# Fitting a Minibinder to a 2'-5' RNA Ligase

The binder covers a broad surface of the 2'-5' RNA ligase from Methylovirgula sp. 4M-Z18, where strands and surrounding loops present a mixture of histidines, arginines and hydrophobic side chains. All structures and binding outcomes here are computed, and none comes from an assay.

Target: MFSICSILQVLGNRTMQVAAQQSFDFGETFSERPKNAERLFFAILLDAVTAHQVNRAGHRFVTAKGLAGRLHEPERLHISLHHVADLPRLRSKPIYAAGLAAAAVSQRPFEVTLNVIKSFGGIPRRGLRRLQYPLILPAESASLASFQARLGTAMVGTGLRASGHVVPHITLLYGDAPVAAEAIEPISFTVRDFVLVHSLRGLSRYELIGRWPLRA

Starting 64-residue binder: MPELYVNFGGELHVFELYPDDEIYKEENYLVLVSGDDVYIFDISEGESFFIYDSENDNYVEIER

Co-folded model of the target and the binder:
Amino acid sequence: MFSICSILQVLGNRTMQVAAQQSFDFGETFSERPKNAERLFFAILLDAVTAHQVNRAGHRFVTAKGLAGRLHEPERLHISLHHVADLPRLRSKPIYAAGLAAAAVSQRPFEVTLNVIKSFGGIPRRGLRRLQYPLILPAESASLASFQARLGTAMVGTGLRASGHVVPHITLLYGDAPVAAEAIEPISFTVRDFVLVHSLRGLSRYELIGRWPLRA
Amino acid sequence: MPELYVNFGGELHVFELYPDDEIYKEENYLVLVSGDDVYIFDISEGESFFIYDSENDNYVEIER
């Protein structure tokens, strides 16, 4: 494992990493003028019933394991599909391109099943005294992978860049201990639409820029 | 600010990295934690990942 603060400067056929957290060594004093805080991404939101099912299952799991951490509100639960842009302020051009890409995708509604829970390795978080462990539900399926790939192709067709093979999942919380992968009682739902989300980094607020139904 | 570049099919996608962001490798995955967002990349899929350090004007490839 290496962190972003670890950068080794070597070019050629071998990578290197450099160790350092760079939070206060970069640029202007105290980041008084944060750059590119406006984030756009495509996502699948959960319907209210499914979101509450997931939230309740997450709460039961956290309680059974004795984990500390704040579960995301049901309304914030989502499956990220593609990162679109980080901007200093919202601009019409990337939003318009994203809308063209979204409108060009032909996909029937499909089912997703959430049946595994796990965390990733601990990470430091600013202002916290202990490591945080992202607790997630993997959401991979053949239909979702195909849809994600089609959306990525459509994004390239409008001049955006695809974000690569982003593994679909739902993040439940940042917990205080690691969790090995284990099965949970399955939760299934049908994906019928997807959204373009605007997020201001550092705030707990998402805004929907657009929504597109999956068309049969 | 450092930037993460994802080379996918000869196209580069860019994540701007904040000082509190974390990138790490676990099993076959590269994990980017950025604010409240978690991005998981399956590095067995032939993608290449680079960090651009604008202070030193240099690119560093993330080892697979």

Each variant is built on the running best and compared with it. Mutations always belong to the binder, and the residues they contact belong to the target.

## 1. Val38Met + Phe41Ile

Val38 rests against Thr171 and Tyr174, its backbone hydrogen-bonded to His169, while Phe41 meets Val166. Following these mutations, the complex shows impaired predicted binding. No reliable pose emerges, so neither can be singled out. The starting design stays.

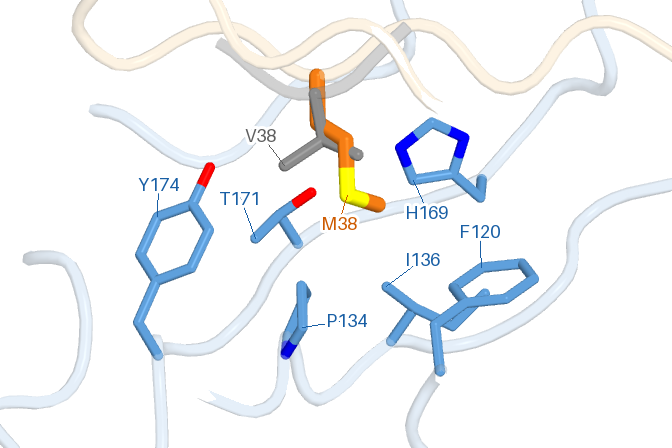
Val38Met near His169, Thr171 and Tyr174, with the old side chain gray, the new one orange and target residues blue. Throughout, dashed lines are the polar contacts of just the one model drawn; a bond that most other predictions lack is treated as absent in the text.

## 2. Glu61Ser

Glu61 has no lasting target contact. With the running best as the baseline, Glu61Ser lowers predicted affinity and is discarded. The binder's placement becomes uncertain, which the contacts do not explain.

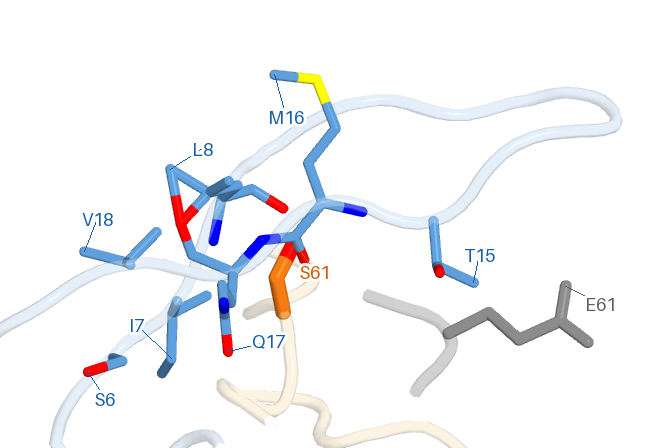
Glu61Ser, overlaid on the earlier pose, near target Ile7, Leu8 and Met16.

## 3. Leu12Tyr + His13Thr + Glu16Thr

Leu12's backbone hydrogen-bonds to Arg161. His13 lies among His83, Val84 and Arg161 through Ser163. Glu16 hydrogen-bonds to Asn36 and, through its backbone, Asp86 and Arg201. The thing to know about this trio is that it greatly strengthens the predicted interaction, becoming the running best.

The pose shifts. Tyr12 only grazes Arg161, Thr13 bonds to the backbone of Ala162 and Ser163, and Thr16 bonds to Asp86 and, through its backbone, Arg39. Binder Val14 gains a backbone bond to His83. Smaller polar residues may seat this strand better, and Thr16 removes a negative charge beside Asp86, but no mutation is tested alone.

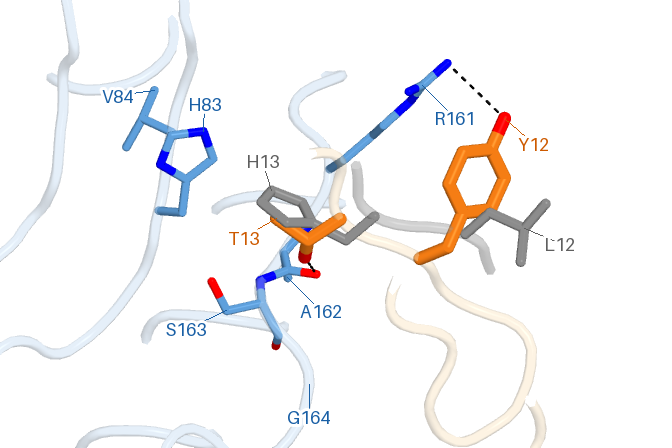
His13Thr and Leu12Tyr with target His83, Arg161, Ala162 and Ser163.

## 4. Glu11Lys + Glu22Asp

Glu11 has no steady partner, and Glu22 lies against Ile123 and Pro124. With both mutations in place, predicted binding falls, and neither is kept. In a shifted pose, Lys11 brushes Ser163, while Asp22 scarcely reaches Ile123 and Arg125. The shorter acid may sacrifice packing.

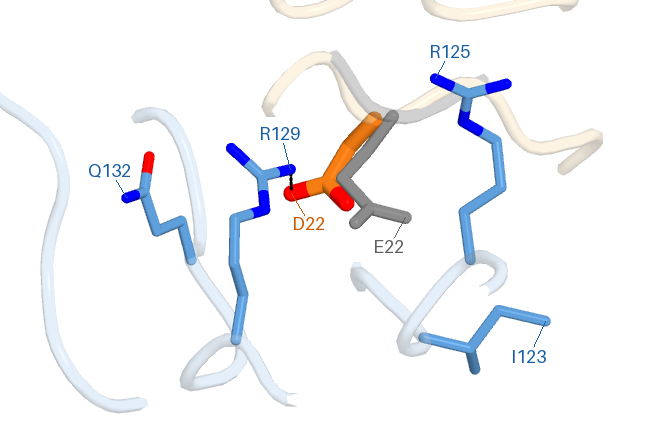
Glu22Asp near target Ile123 and Arg125, with the earlier binder overlaid on the new pose.

## 5. Asp36Glu + Ile51Leu

Asp36 forms a salt bridge with Arg76, and Ile51 grazes Leu8. Following these mutations, modelled binding is impaired, and the pair is dropped. Glu36 keeps the bridge and adds hydrogen bonds to Tyr174 and Ser204, while Leu51 meets Ile7 and Leu8. These added contacts leave the decline unexplained.

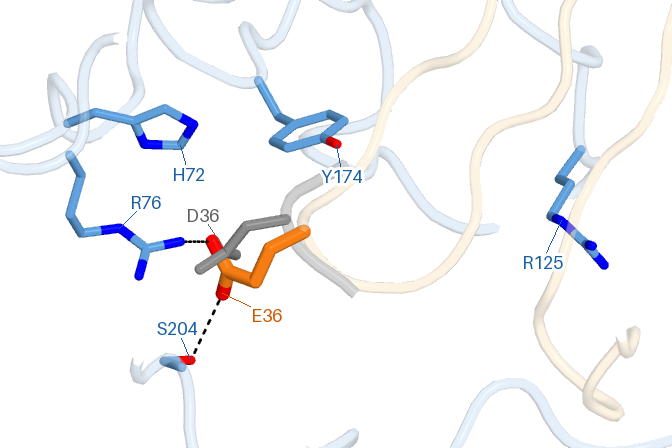
Asp36Glu with target Arg76, Tyr174 and Ser204.

## 6. Pro2Phe

Pro2 sits against Phe24. Relative to the running best, Pro2Phe keeps predicted affinity near baseline and is not adopted. The pose shifts and Phe2 meets Leu8 instead, perhaps an even exchange of hydrophobic contacts.

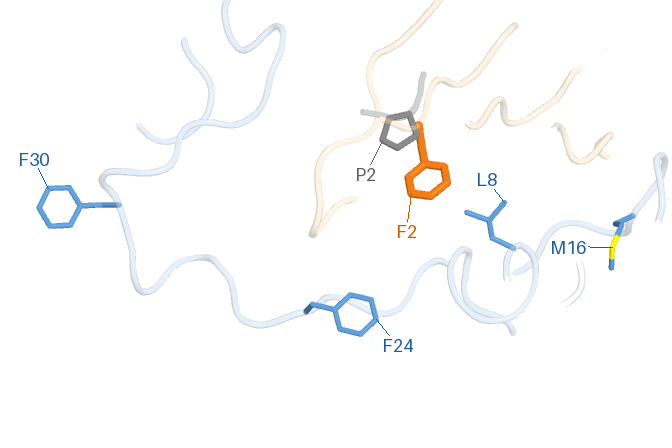
Pro2Phe near target Leu8 and Phe24.

## 7. Asp53Glu

Asp53 also touches Phe24. The thing to know about Asp53Glu is that it weakens the computed interaction, so aspartate stays. The binder shifts and Glu53 finds no steady partner. Although the charge is conserved, the extra methylene may fit poorly.

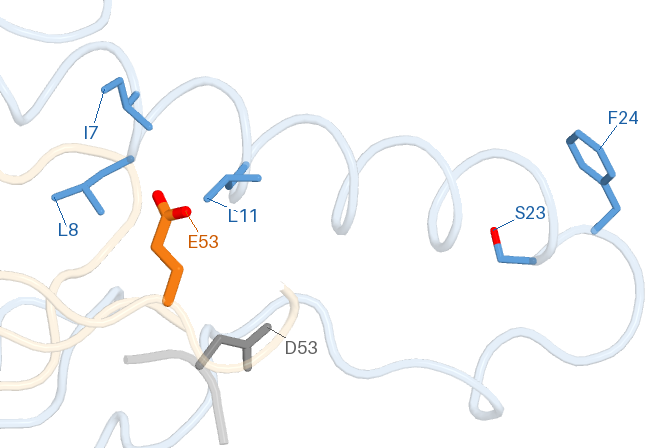
Asp53Glu near target Ser23 and Phe24.

## 8. Phe8Val + Tyr18Glu

Phe8 covers Gly164 and His165. Tyr18 lies against Asn36, Ala37 and Arg201, hydrogen-bonding to the Asn36 backbone. With these mutations in place, predicted binding falls sharply, and both are rejected. In the altered pose, Val8 keeps the same partners, while Glu18 trades Asn36 and Ala37 for Pro34 and a salt bridge with Arg201. That bridge may be poor compensation for two aromatic rings.

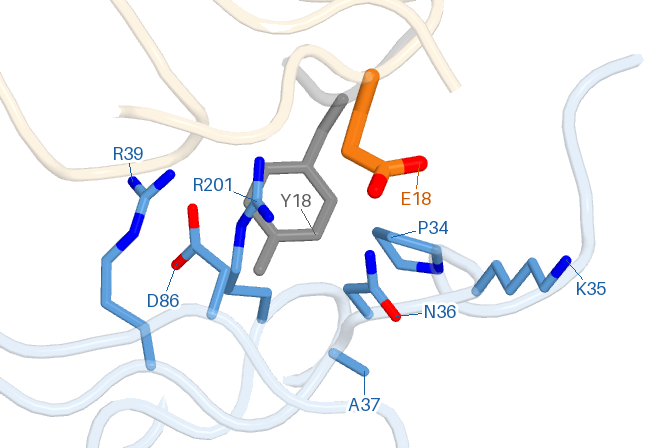
Tyr18Glu with target Pro34, Asn36, Ala37 and Arg201.

## 9. Met1Leu + Phe8Trp + Glu27Ala

Met1 touches Lys35, Phe8 covers Gly164 and His165, and Glu27 has no steady partner. Following these mutations, predicted binding is severely impaired, and none is retained. The pose moves, Leu1 and Trp8 only skim the former partners, and Ala27 remains unengaged. Tryptophan may be too bulky here, though the other changes could contribute.

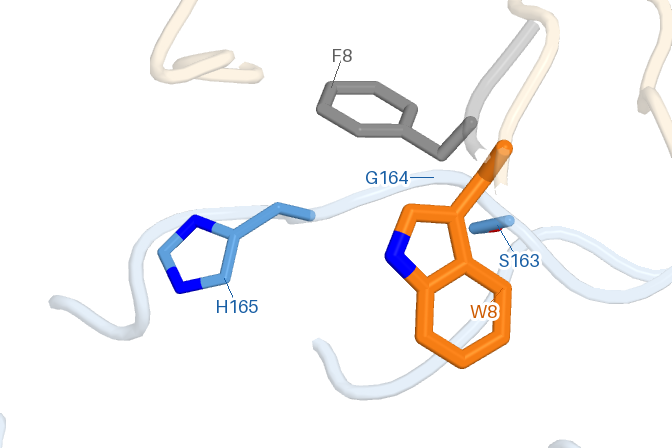
Phe8Trp beside target Gly164 and His165.

## 10. Asp21Pro + Lys25Phe

Asp21 forms a salt bridge with Arg201, and Lys25 touches Ile4. Against the running best, this pair greatly lowers predicted affinity and is set aside. No dependable pose is found. Proline removes the charge and constrains the loop, either of which could matter, as could Phe25.

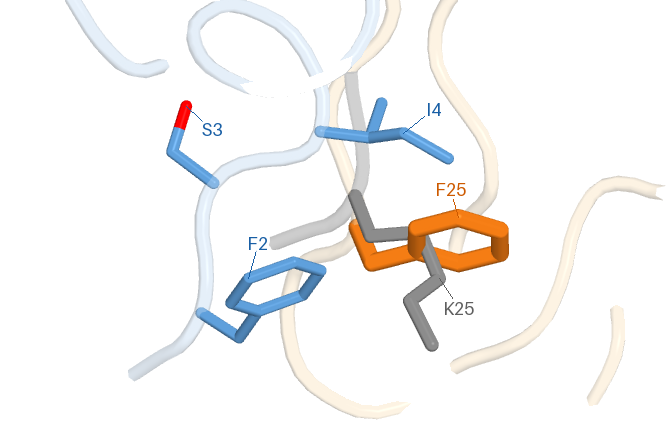
Lys25Phe, overlaid on the earlier pose, near target Phe2 and Ile4.

## 11. Val38Glu + Asn56Asp

Val38 adjoins His169, Thr171 and Tyr174, and Asn56 hydrogen-bonds to the Ser23 backbone. The thing to know about this pair is that it greatly weakens the modelled interaction, leaving the running best in place. In a shifted pose, Glu38 hydrogen-bonds to all three neighbors, while Asp56 loses its contact. Burying a charge may cost more than those bonds repay. With variant 1, this suggests that the site suits a compact, nonpolar residue, although neither variant isolates it.

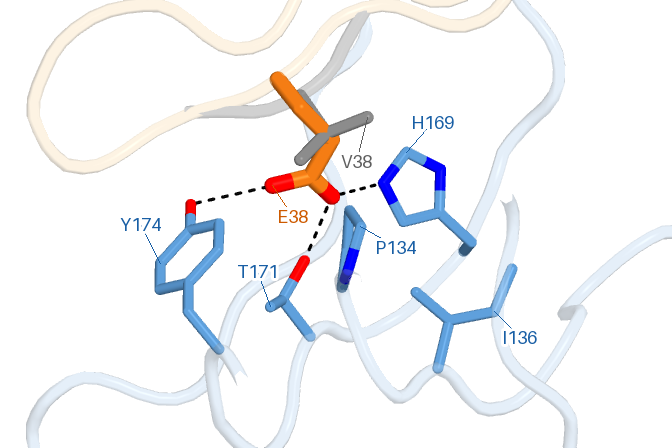
Val38Glu among target Pro134, His169, Thr171 and Tyr174.

## 12. Glu11Leu

Glu11 makes no sustained target contact. With Glu11Leu in place, predicted binding rises, giving a new running best. Leu11 rests on Val156 and binder Tyr12 gains a backbone bond with Ala162, although binder Thr13 loses its His83 contact and Ser163 bond. Leucine probably offers Val156 a nonpolar partner that neither glutamate nor the lysine of variant 4 supplies.

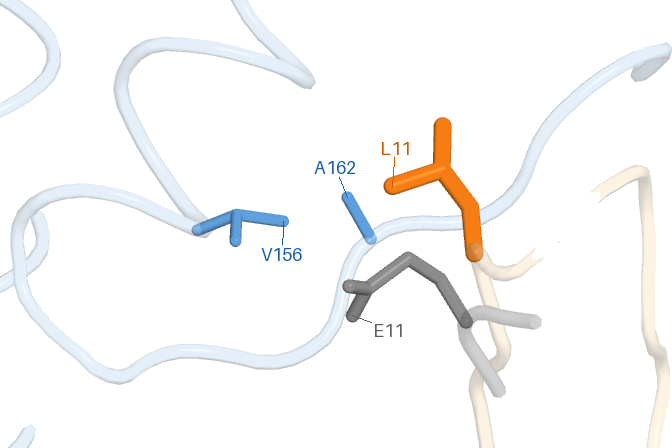
Glu11Leu with target Val156 and Ala162.

## 13. Glu22Pro + Glu26Ile + Glu45Met

Glu22 touches Ile123 and Pro124, Glu26 lies on Phe120 and bonds to the Gly121 backbone, and Glu45 meets His165. Following these mutations, computed binding is badly impaired, and all are discarded. The binder shifts: Pro22 only brushes Arg126, Gly127 and Gln132, Ile26 touches Gly121 without the bond, and Met45 retains His165. Proline may distort its strand, and isoleucine's side chain cannot hydrogen-bond.

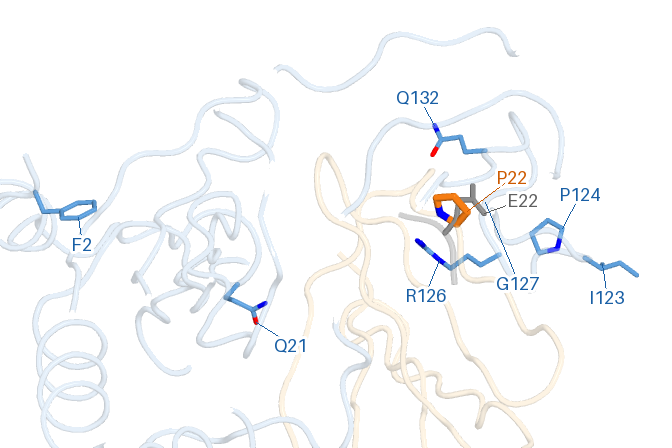
Glu22Pro near target Ile123, Pro124, Arg126 and Gln132.

## 14. Pro19Ser + Glu45Asp

Pro19 has no steady partner, while Glu45 touches His165. With the running best as the baseline, this pair lowers predicted affinity and is dropped. The pose shifts, Ser19 grazes Phe26, and Asp45 loses His165. Shorter reach or a looser loop could be responsible.

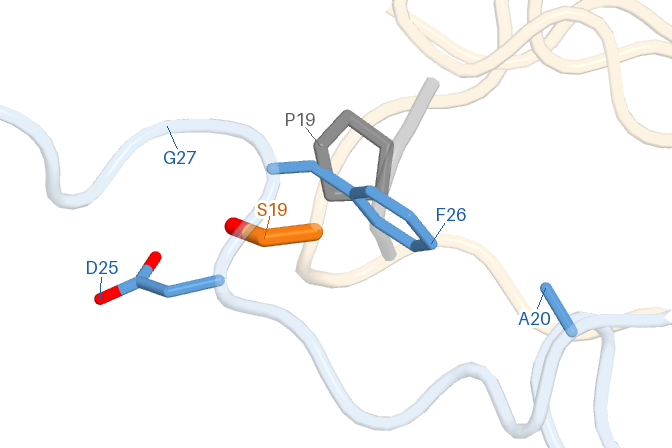
Pro19Ser near target Asp25 and Phe26.

## 15. Tyr39Trp + Glu61Tyr

Tyr39 only skims Arg39 and Ser80 of the target, and Glu61 has no steady partner. The thing to know about this pair is that it strengthens the predicted interaction, so both mutations are carried forward. Trp39 nestles among Phe41, Ser80, His82, His83 and Val166, while Tyr61 stays unengaged. The larger ring plausibly fills spare room, though a contribution from Tyr61 cannot be excluded.

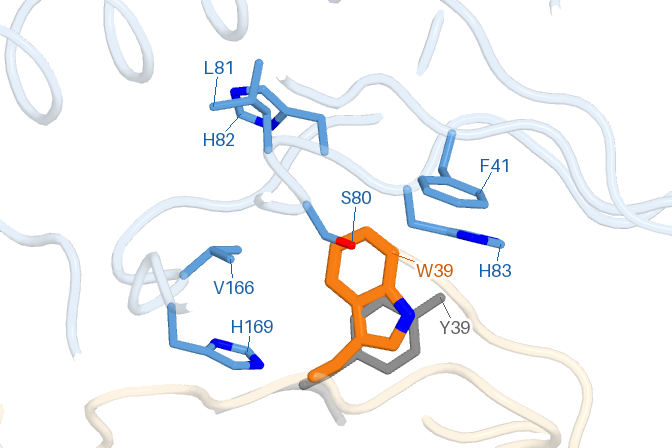
Tyr39Trp among target Phe41, Ser80, His82, His83 and Val166.

## 16. Phe15Val + Thr16Ile + Tyr59Asp

Phe15 rests on His83, Thr16 touches Asn36 and bonds to Arg39 and Asp86, and Tyr59 has no lasting contact. With these mutations in place, predicted binding falls, and the running best stands. In the shifted pose, Val15 still meets His83 and Asp59 is unengaged. Ile16 keeps the backbone bonds but lacks the hydroxyl that bonded to Asp86, one possible cause.

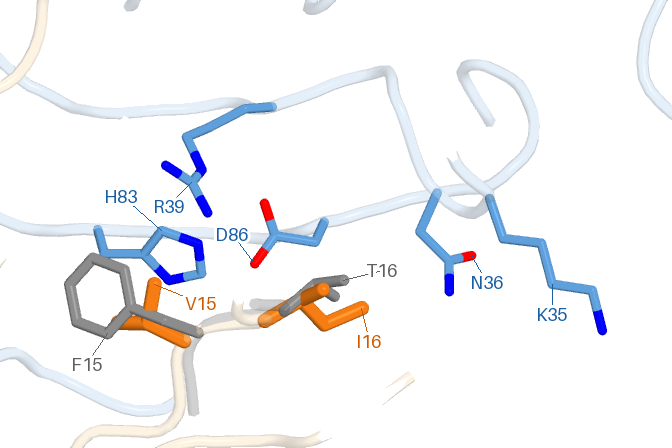
Thr16Ile and Phe15Val with target Asn36, Arg39, His83 and Asp86.

## 17. Asp37Ala + Asp42Gln

Asp37 hydrogen-bonds to Tyr206, and Asp42 pairs backbone to backbone with His165. Following these mutations, the complex shows impaired predicted binding, and neither is kept. The pose shifts and Gln42 preserves the pairing, but Ala37 only brushes His78, Ser80, Tyr174 and Tyr206. The missing carboxylate is the likelier cause.

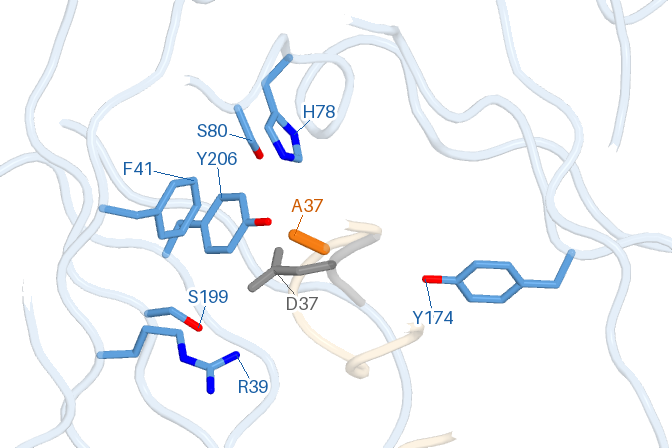
Asp37Ala near target His78, Ser80, Tyr174 and Tyr206.

## What the target asks of a binder

The overall best is variant 15, carrying Glu11Leu + Leu12Tyr + His13Thr + Glu16Thr + Tyr39Trp + Glu61Tyr. Its interface is confidently modelled, and its predicted binding is far better than the starting design's.

Final binder: MPELYVNFGGLYTVFTLYPDDEIYKEENYLVLVSGDDVWIFDISEGESFFIYDSENDNYVYIER

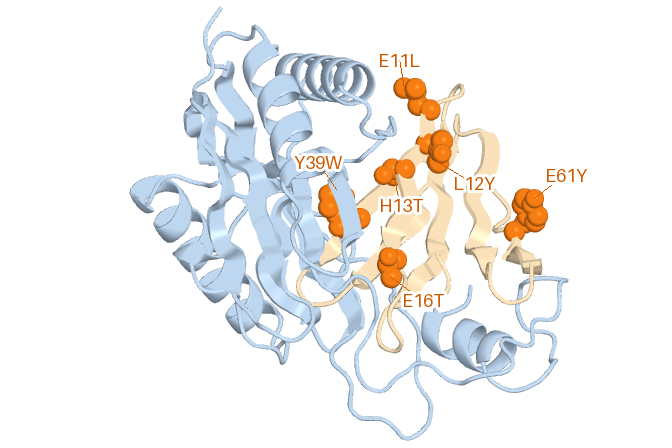
The final complex, with the target pale blue, the binder pale orange and side chains that differ from the start as orange spheres.

The predictions favor an interface centered on two binder strands. One holds Tyr12 against target Arg161, with small polar threonines at 13 and 16 facing Ser163 and Asp86. The other places compact Val38 against target Thr171 and Tyr174, and broad Trp39 beside His82 and His83. Leucine is favored at 11, although its Val156 contact does not persist in the final model.

Around these strands, the predictions favor keeping the binder's aromatic Phe8 and Tyr18, acidic Asp21 and Asp36 opposite target Arg201 and Arg76, and hydrogen-bonding Glu26 and Asp37 opposite Gly121 and Tyr206. They disfavor serine at 61 and glutamate at 53. Less certainly, since these mutations come in combinations, they argue against charge or extra length at 38, resizing Phe8, shortening the glutamates at 22 and 45, and proline at 21 or 22.